# Engineering a nanobody against a bacterial damage-inducible protein

The target was a bacterial damage-inducible protein, or possibly one domain of it. The site spanned its N-terminal segment, two helices and a strand near the C terminus.

Target sequence: MLIPSYTKQFAKDLKKMLKRGKSDEKIKRVIRKLINKERLEARYKNHRLLGNYKNRRECHIEPDWLLIYKIMENEIIFERTGTHSDLFE

Starting nanobody: EVQLVESGGGLVQPGGSLTLSCAASGFAVDDDVMAWYRQAPGKKRELVAAIMLLDATNYMDSVKGRFTISRDNAKNSVYLQMNSLRAEDTAVYYCARISHIDPSDISWGQGTLVTVSS

Here is the predicted structure of the unmutated complex.
């Protein structure tokens, strides 16, 4: 089990998505899998991010609902969540 | 000043139950990841359970279905309900706050001893 944490920006992003009517159960399921080092199924489209996001990963909670996180030695940091537009403009 | 004060440890027979409590001050328990760790003699301190945003919870495999982490934001407190206790659960249990800025920066309580023995 990875040691979990999250950024203040992640907490703000999450509140915004919940106000839009997004399901908290969907993101909790993905977060639990990631903390437990469970392999994500192909539909989550898990991949490394390009550019200045060294060691960051992205997965899709829904087709246009992304979760951006960083994995270190024994730790996971949830950094951002939102639509492609929210995160990449 | 961050303070974490554990209570509820003690001696219990195998199959018994205990509730550990952690009273927090100096921060809000719903702003950070809260966790319970344990350390048996001669072993590394290990993460037992964590609770984060939306009350998302995670547990180590050996305690799943037996232990439940929860929090009460009005009392600024975190709990560990321990059921079906086994001898291997014997340890000092620590309440922890994991910094959302640096996950290696963990604030600890003093610990509370749980002994599971006949």
């Amino acid at each position: 089990m990875l040691i979990p944490s999250y950024t203040k920006q992640f907490a703000k992003d999450l509140k915004k998505m919940l106000k839009r009517g997004k399901s908290d159960e969907k993101i909790k399921r993905v977060i639990r899998k990631l903390i437990n080092k469970e392999r994500l199924e192909a539909r989550y489209k898990n991949h490394r991010l390009l550019g200045n996001y060294k060691n960051r990963r992205e997965c899709h909670i829904e087709p246009d609902w992304l979760l951006i996180y960083k994995i270190m030695e024994n730790e996971i940091i949830f950094e951002r969540t939102g639509t492609h537009s929210d995160l990449f403009e | 000043e961050v303070q974490l004060v554990e209570s509820g440890g003690g001696l219990v027979q195998p199959g018994g139950s205990l509730t550990l409590s952690c009273a927090a001050s100096g921060f809000a328990v719903d702003d950070d990841v809260m966790a319970w760790y344990r350390q048996a003699p001669g072993k590394k301190r290990e993460l037992v359970a964590a609770i984060m945003l939306l009350d998302a919870t995670n547990y180590m495999d050996s305690v799943k279905g037996r232990f439940t982490i929860s929090r009460d934001n009005a009392k600024n407190s975190v709990y560990l309900q321990m059921n079906s206790l086994r001898a291997e659960d014997t340890a000092v249990y620590y309440c922890a706050r994991i910094s959302h800025i640096d996950p290696s920066d963990i604030s600890w309580g003093q610990g509370t001893l749980v002994t599971v023995s006949s």

Changes in binding were judged from computed structures, so neither structures nor outcomes were measured. Each mutant was made from, and compared with, the best nanobody so far, called the working design. Numbering is sequential along each chain, and residues belong to the nanobody unless marked as the target's.

## 1. L54Y + Y59L

In CDR2, L54 lay against target L14, L18, D24 and K28, while Y59 grazed target M1 and N36. The pair was expected to reduce affinity greatly, and no reliable complex emerged. Tyrosine may have been too bulky, but the two effects could not be separated.

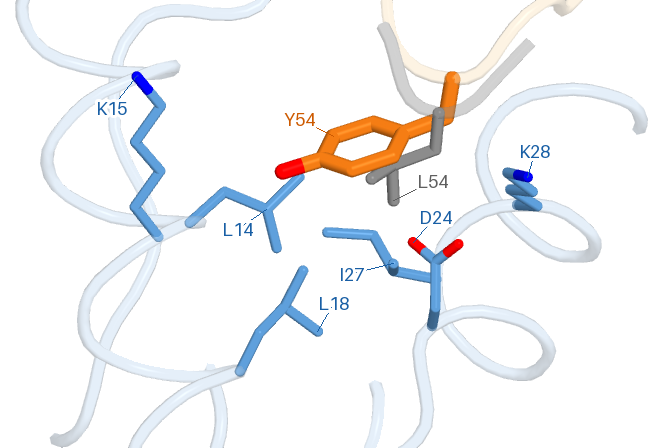
L54Y, with the old side chain gray, the new one orange, and target residues including L14, L18, D24 and K28 blue. These views use one predicted model apiece and draw its polar contacts as dashes; the text follows the consensus of the predictions, so the two can differ.

## 2. D32Y + V33I + M52I + L54I

Besides L54, this mutant altered three residues near target Y6: D32 brushed it, while V33 and M52 rested on it and on target P4 and F78, respectively. Predicted affinity fell sharply. Without a dependable pose, no single mutation could be blamed.

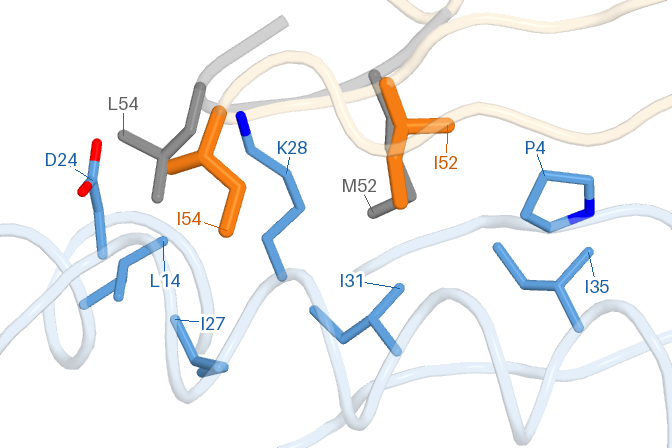
L54I and M52I near target P4, L14, K28 and I31.

## 3. L54F

L54, which also hydrogen-bonded to target K28 through its backbone, was now changed alone. Phenylalanine was expected to reduce affinity. It kept that bond and touched target L14 and L18, but lost the packing against D24 and K28, suggesting that a rigid ring fitted poorly.

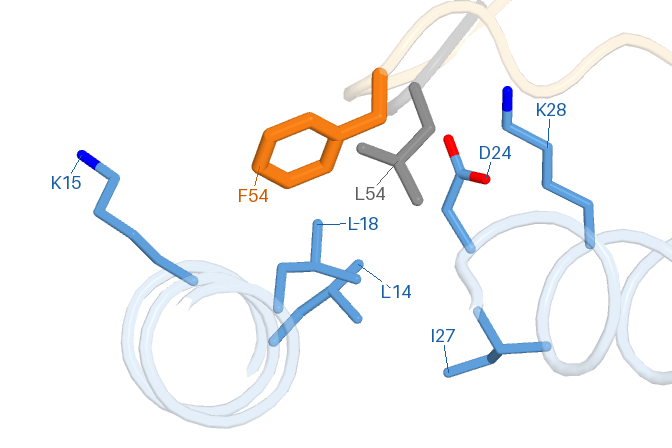
L54F among target L14, L18, D24 and K28.

## 4. N58E

N58 in CDR2 touched target M1, R32 and I35 and hydrogen-bonded to target N36 and the R32 backbone. Reduced affinity was predicted. Glutamate formed a salt bridge with R32 but lost the backbone bond and M1 contact, and M52 left target Y6. The charge pair apparently did not repay those losses.

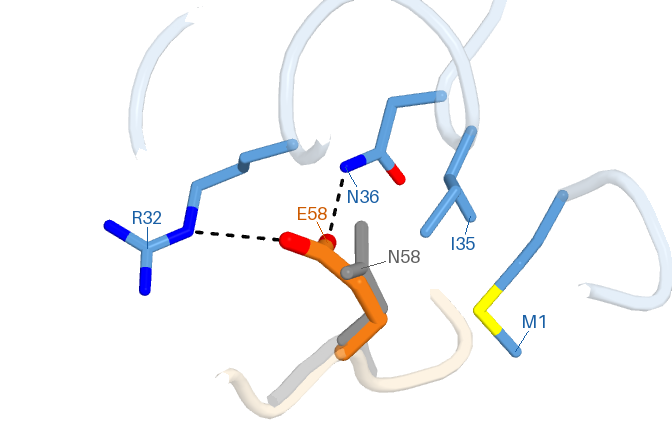
N58E beside target M1, R32, I35 and N36.

## 5. D30E + N58V

The hydrogen-bonding N58 was replaced along with D30, a CDR1 residue that skimmed target Y6. This mutant was expected to enhance affinity and became the working design. V58 met target M1, R32 and I35 without hydrogen bonds, while I98 and P103 eased off target I3 and E75, respectively. Since E30 stayed peripheral, a better hydrophobic match at 58 was the likelier explanation, though it was not isolated.

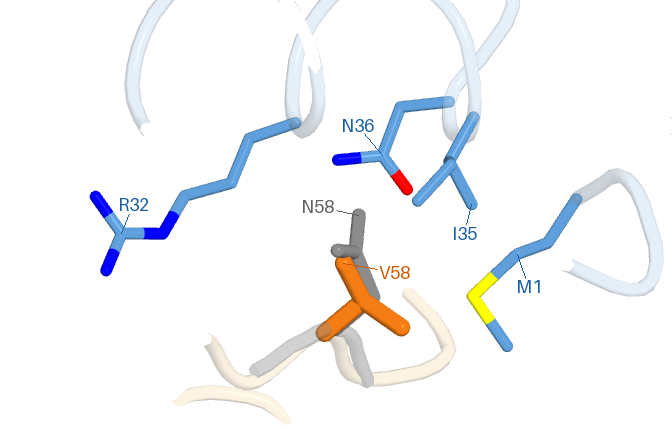
N58V beside target M1, R32, I35 and N36.

## 6. V33K + I98V

V33 in CDR1 sat on target P4 and Y6, and I98 in CDR3 lightly touched target I3, P4 and S5. A large loss of affinity was predicted, with no trustworthy pose. Placing a charge against nonpolar rings was a plausible cause, although I98V may have contributed.

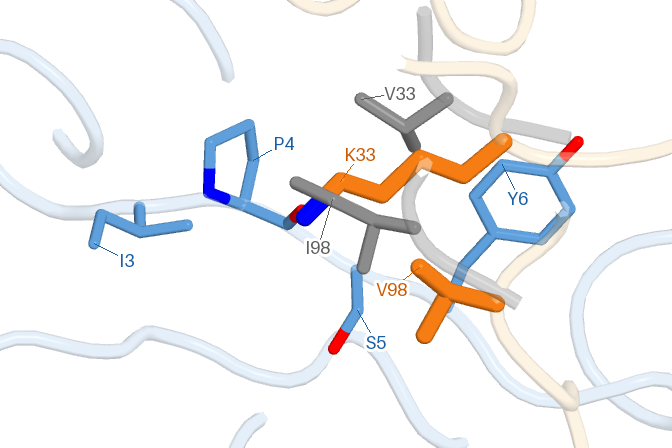
V33K and I98V near target I3, P4, S5 and Y6.

## 7. L54A

This mutation shortened the leucine that bridged the target's helices. It was expected to reduce affinity. Alanine retained only the backbone bond to target K28, and the lost packing probably outweighed the renewed contacts of I98 and P103 with target I3 and E75.

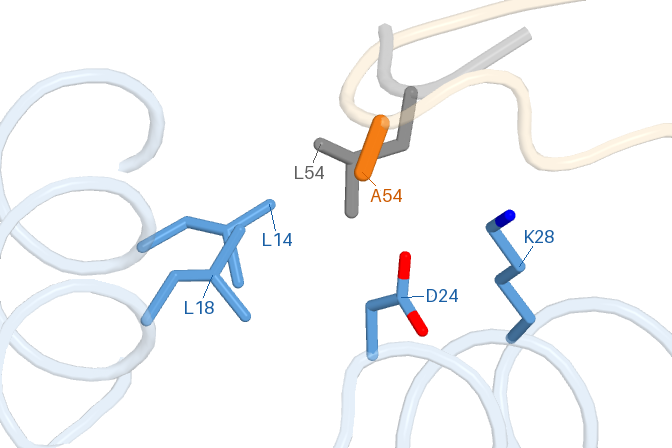
L54A facing target L14, L18, D24 and K28.

## 8. I101G

I101 in CDR3 had no lasting contact with the target. Glycine was expected to enhance affinity greatly and was carried forward. Its backbone hydrogen-bonded to target S5 and the Y6 backbone. S99 and H100 gained bonds to those same partners, respectively, and P103 reached target I3. Removing a branched side chain probably let the loop settle against the target's strand.

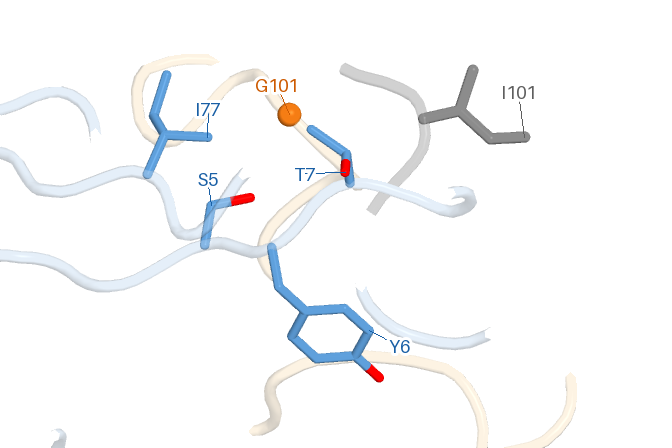
I101G near target S5, Y6, T7 and I77, with the old nanobody overlaid on the new pose.

## 9. V33T + P103T

V33 contacted target P4 and Y6, while P103 lay across target I3, S5, E75 and I77. Together, the mutations were expected to reduce affinity severely. T33 lost Y6, T103 shifted to target M72, and S99, H100 and G101 each lost a hydrogen bond. New bonds from S104 to target E75 apparently could not compensate for the disturbed loop.

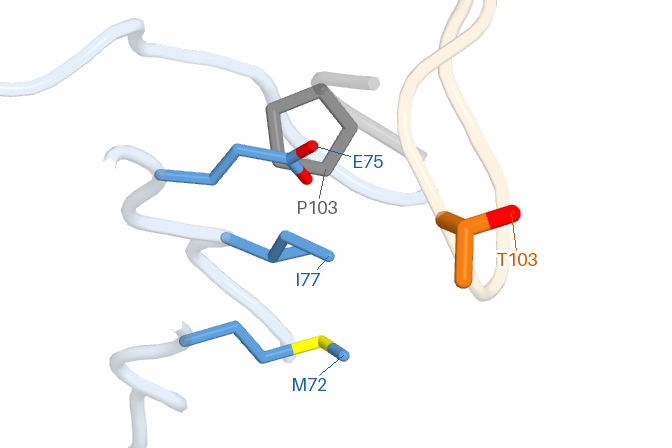
P103T near target M72, E75 and I77, with the old nanobody overlaid on the new pose.

## 10. E30D + L54K

E30 only skirted target Y6, whereas L54 touched both helices. Predicted affinity was essentially unchanged, and the working design stood. K54 kept target L18 and the backbone bond to K28, and M52 gained target I31. Lysine's long hydrocarbon stem may have partly replaced leucine, as alanine could not.

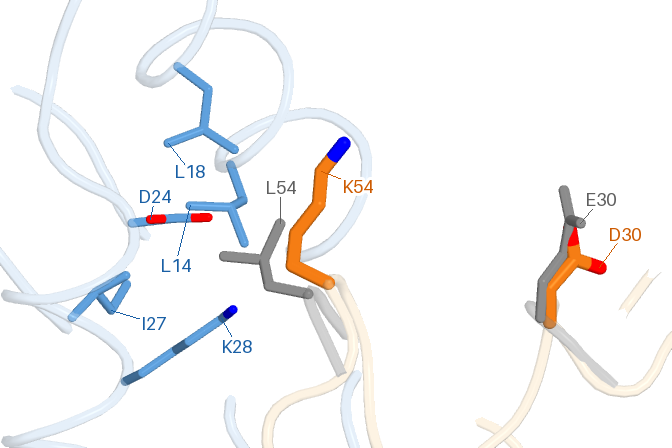
L54K and E30D, with target L14, L18, D24 and K28.

## 11. E30D

The peripheral E30 was next shortened alone. No appreciable change in affinity was expected, and glutamate was retained. Aspartate likewise scarcely reached target Y6, which supported N58V as the source of the gain in mutant 5.

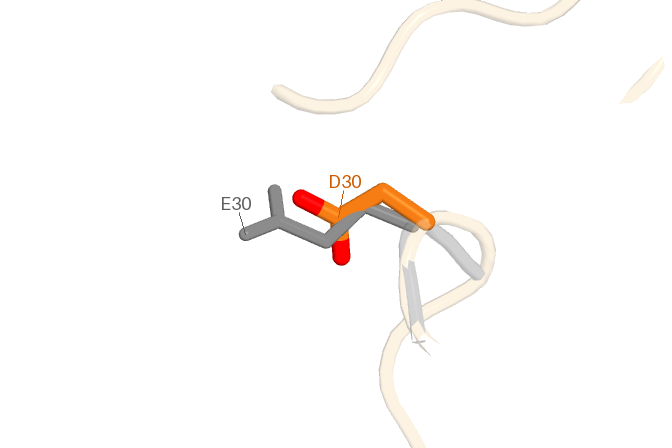
E30D, with no target residue close enough to draw.

## 12. L53P + A56L

In CDR2, L53 nestled among target Y6, F10, A11 and L14, and A56 touched target K28. The mutant left expected affinity about level and was not kept. P53 held only Y6, but L56 added target I31 and M52 met target F78. Gains and losses may have cancelled.

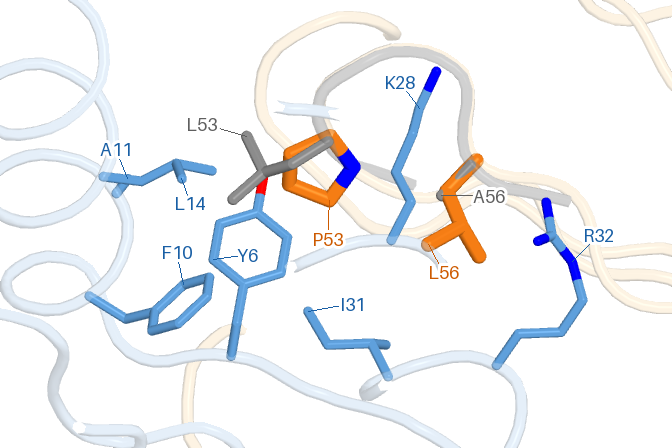
L53P and A56L near target Y6, F10, L14, K28 and I31.

## 13. D32Y + L54I + A56L + P103T

D32 grazed target Y6, L54 and A56 shared target K28, and P103 covered target I3, S5, E75 and I77. The combination was expected to enhance affinity, and all four mutations entered the working design.

Y32 made a backbone hydrogen bond to target Y6, I54 held target L14 and K28, L56 reached target I31, and T103 hydrogen-bonded to target E75. These gains may have outweighed the loss of the H100 bond and some packing, but no mutation could be credited alone. The result cast suspicion on V33I or M52I in mutant 2 and V33T in mutant 9, although the backgrounds differed.

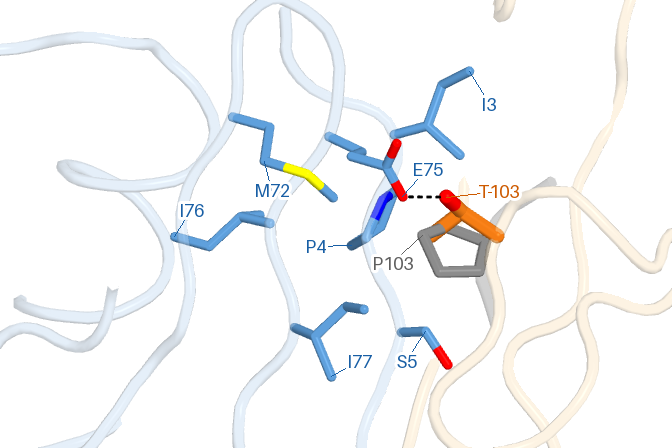
P103T among target I3, S5, E75 and I77.

## 14. Y59N + G101N

Y59 sat at the fringe near target M1 and N36, and G101 bonded to target S5 and Y6. Predicted affinity held steady, and neither mutation was adopted. N101 preserved both backbone bonds and touched target T7. Asparagine, like glycine, adopts backbone shapes that are difficult for isoleucine, which may explain the tolerance.

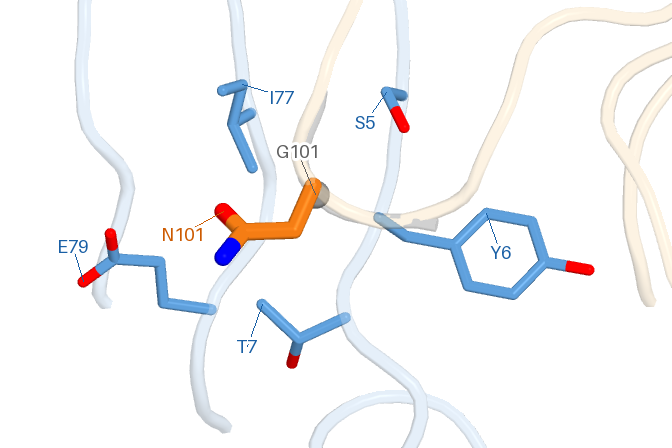
G101N beside target S5, Y6 and T7.

## 15. I54R

I54 leaned on target L14 and K28. Arginine was expected neither to enhance nor to reduce affinity, so isoleucine stayed. R54 lay along target L18 and K28 and formed a salt bridge with target D24, perhaps offsetting the lost L14 contact.

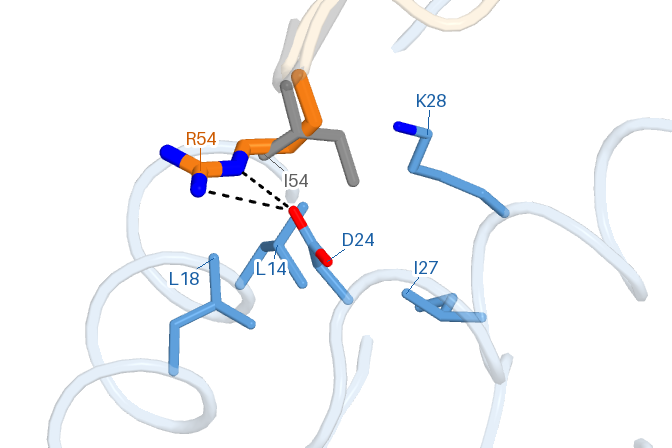
I54R among target L14, L18, D24 and K28.

## 16. E30R + D102N

E30 made glancing contact with target Y6, as did D102 with target S5 and I77. Expected affinity was about the same, and the mutant was set aside. Both new residues remained marginal, probably explaining why their charge mattered little, although V33 slipped off target P4.

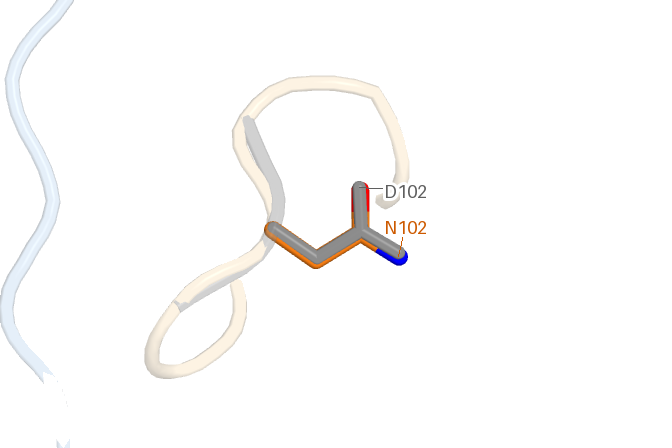
D102N, with no target residue close enough to draw.

## The final design

Mutant 13 was the best overall, with predicted affinity far above the starting nanobody's. It carried D30E + D32Y + L54I + A56L + N58V + I101G + P103T.

Final sequence: EVQLVESGGGLVQPGGSLTLSCAASGFAVEDYVMAWYRQAPGKKRELVAAIMLIDLTVYMDSVKGRFTISRDNAKNSVYLQMNSLRAEDTAVYYCARISHGDTSDISWGQGTLVTVSS

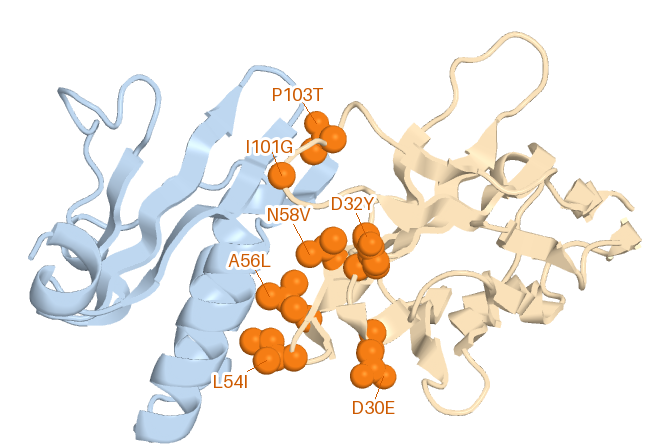
The final complex, with the target pale blue, the nanobody pale orange and side chains differing from the start as orange spheres.

## What the target wants from a binder

The predictions favored a CDR3 backbone hydrogen-bonded to target S5 and Y6, with glycine or asparagine rather than isoleucine at 101. They also favored a nonpolar face: V33, M52 and L53 around target Y6, framework L47 on target M1 and I3, and V58 against target M1, R32 and I35. Y32, L56 and T103 were favored as part of a combination. Position 54 accepted leucine, isoleucine, lysine or arginine, all with substantial aliphatic portions, while position 30 was permissive.

The predictions argued against alanine or aromatic rings at 54 and glutamate at 58. Every mutant that altered V33 or M52 fared much worse, so both seemed best preserved, although neither was changed alone.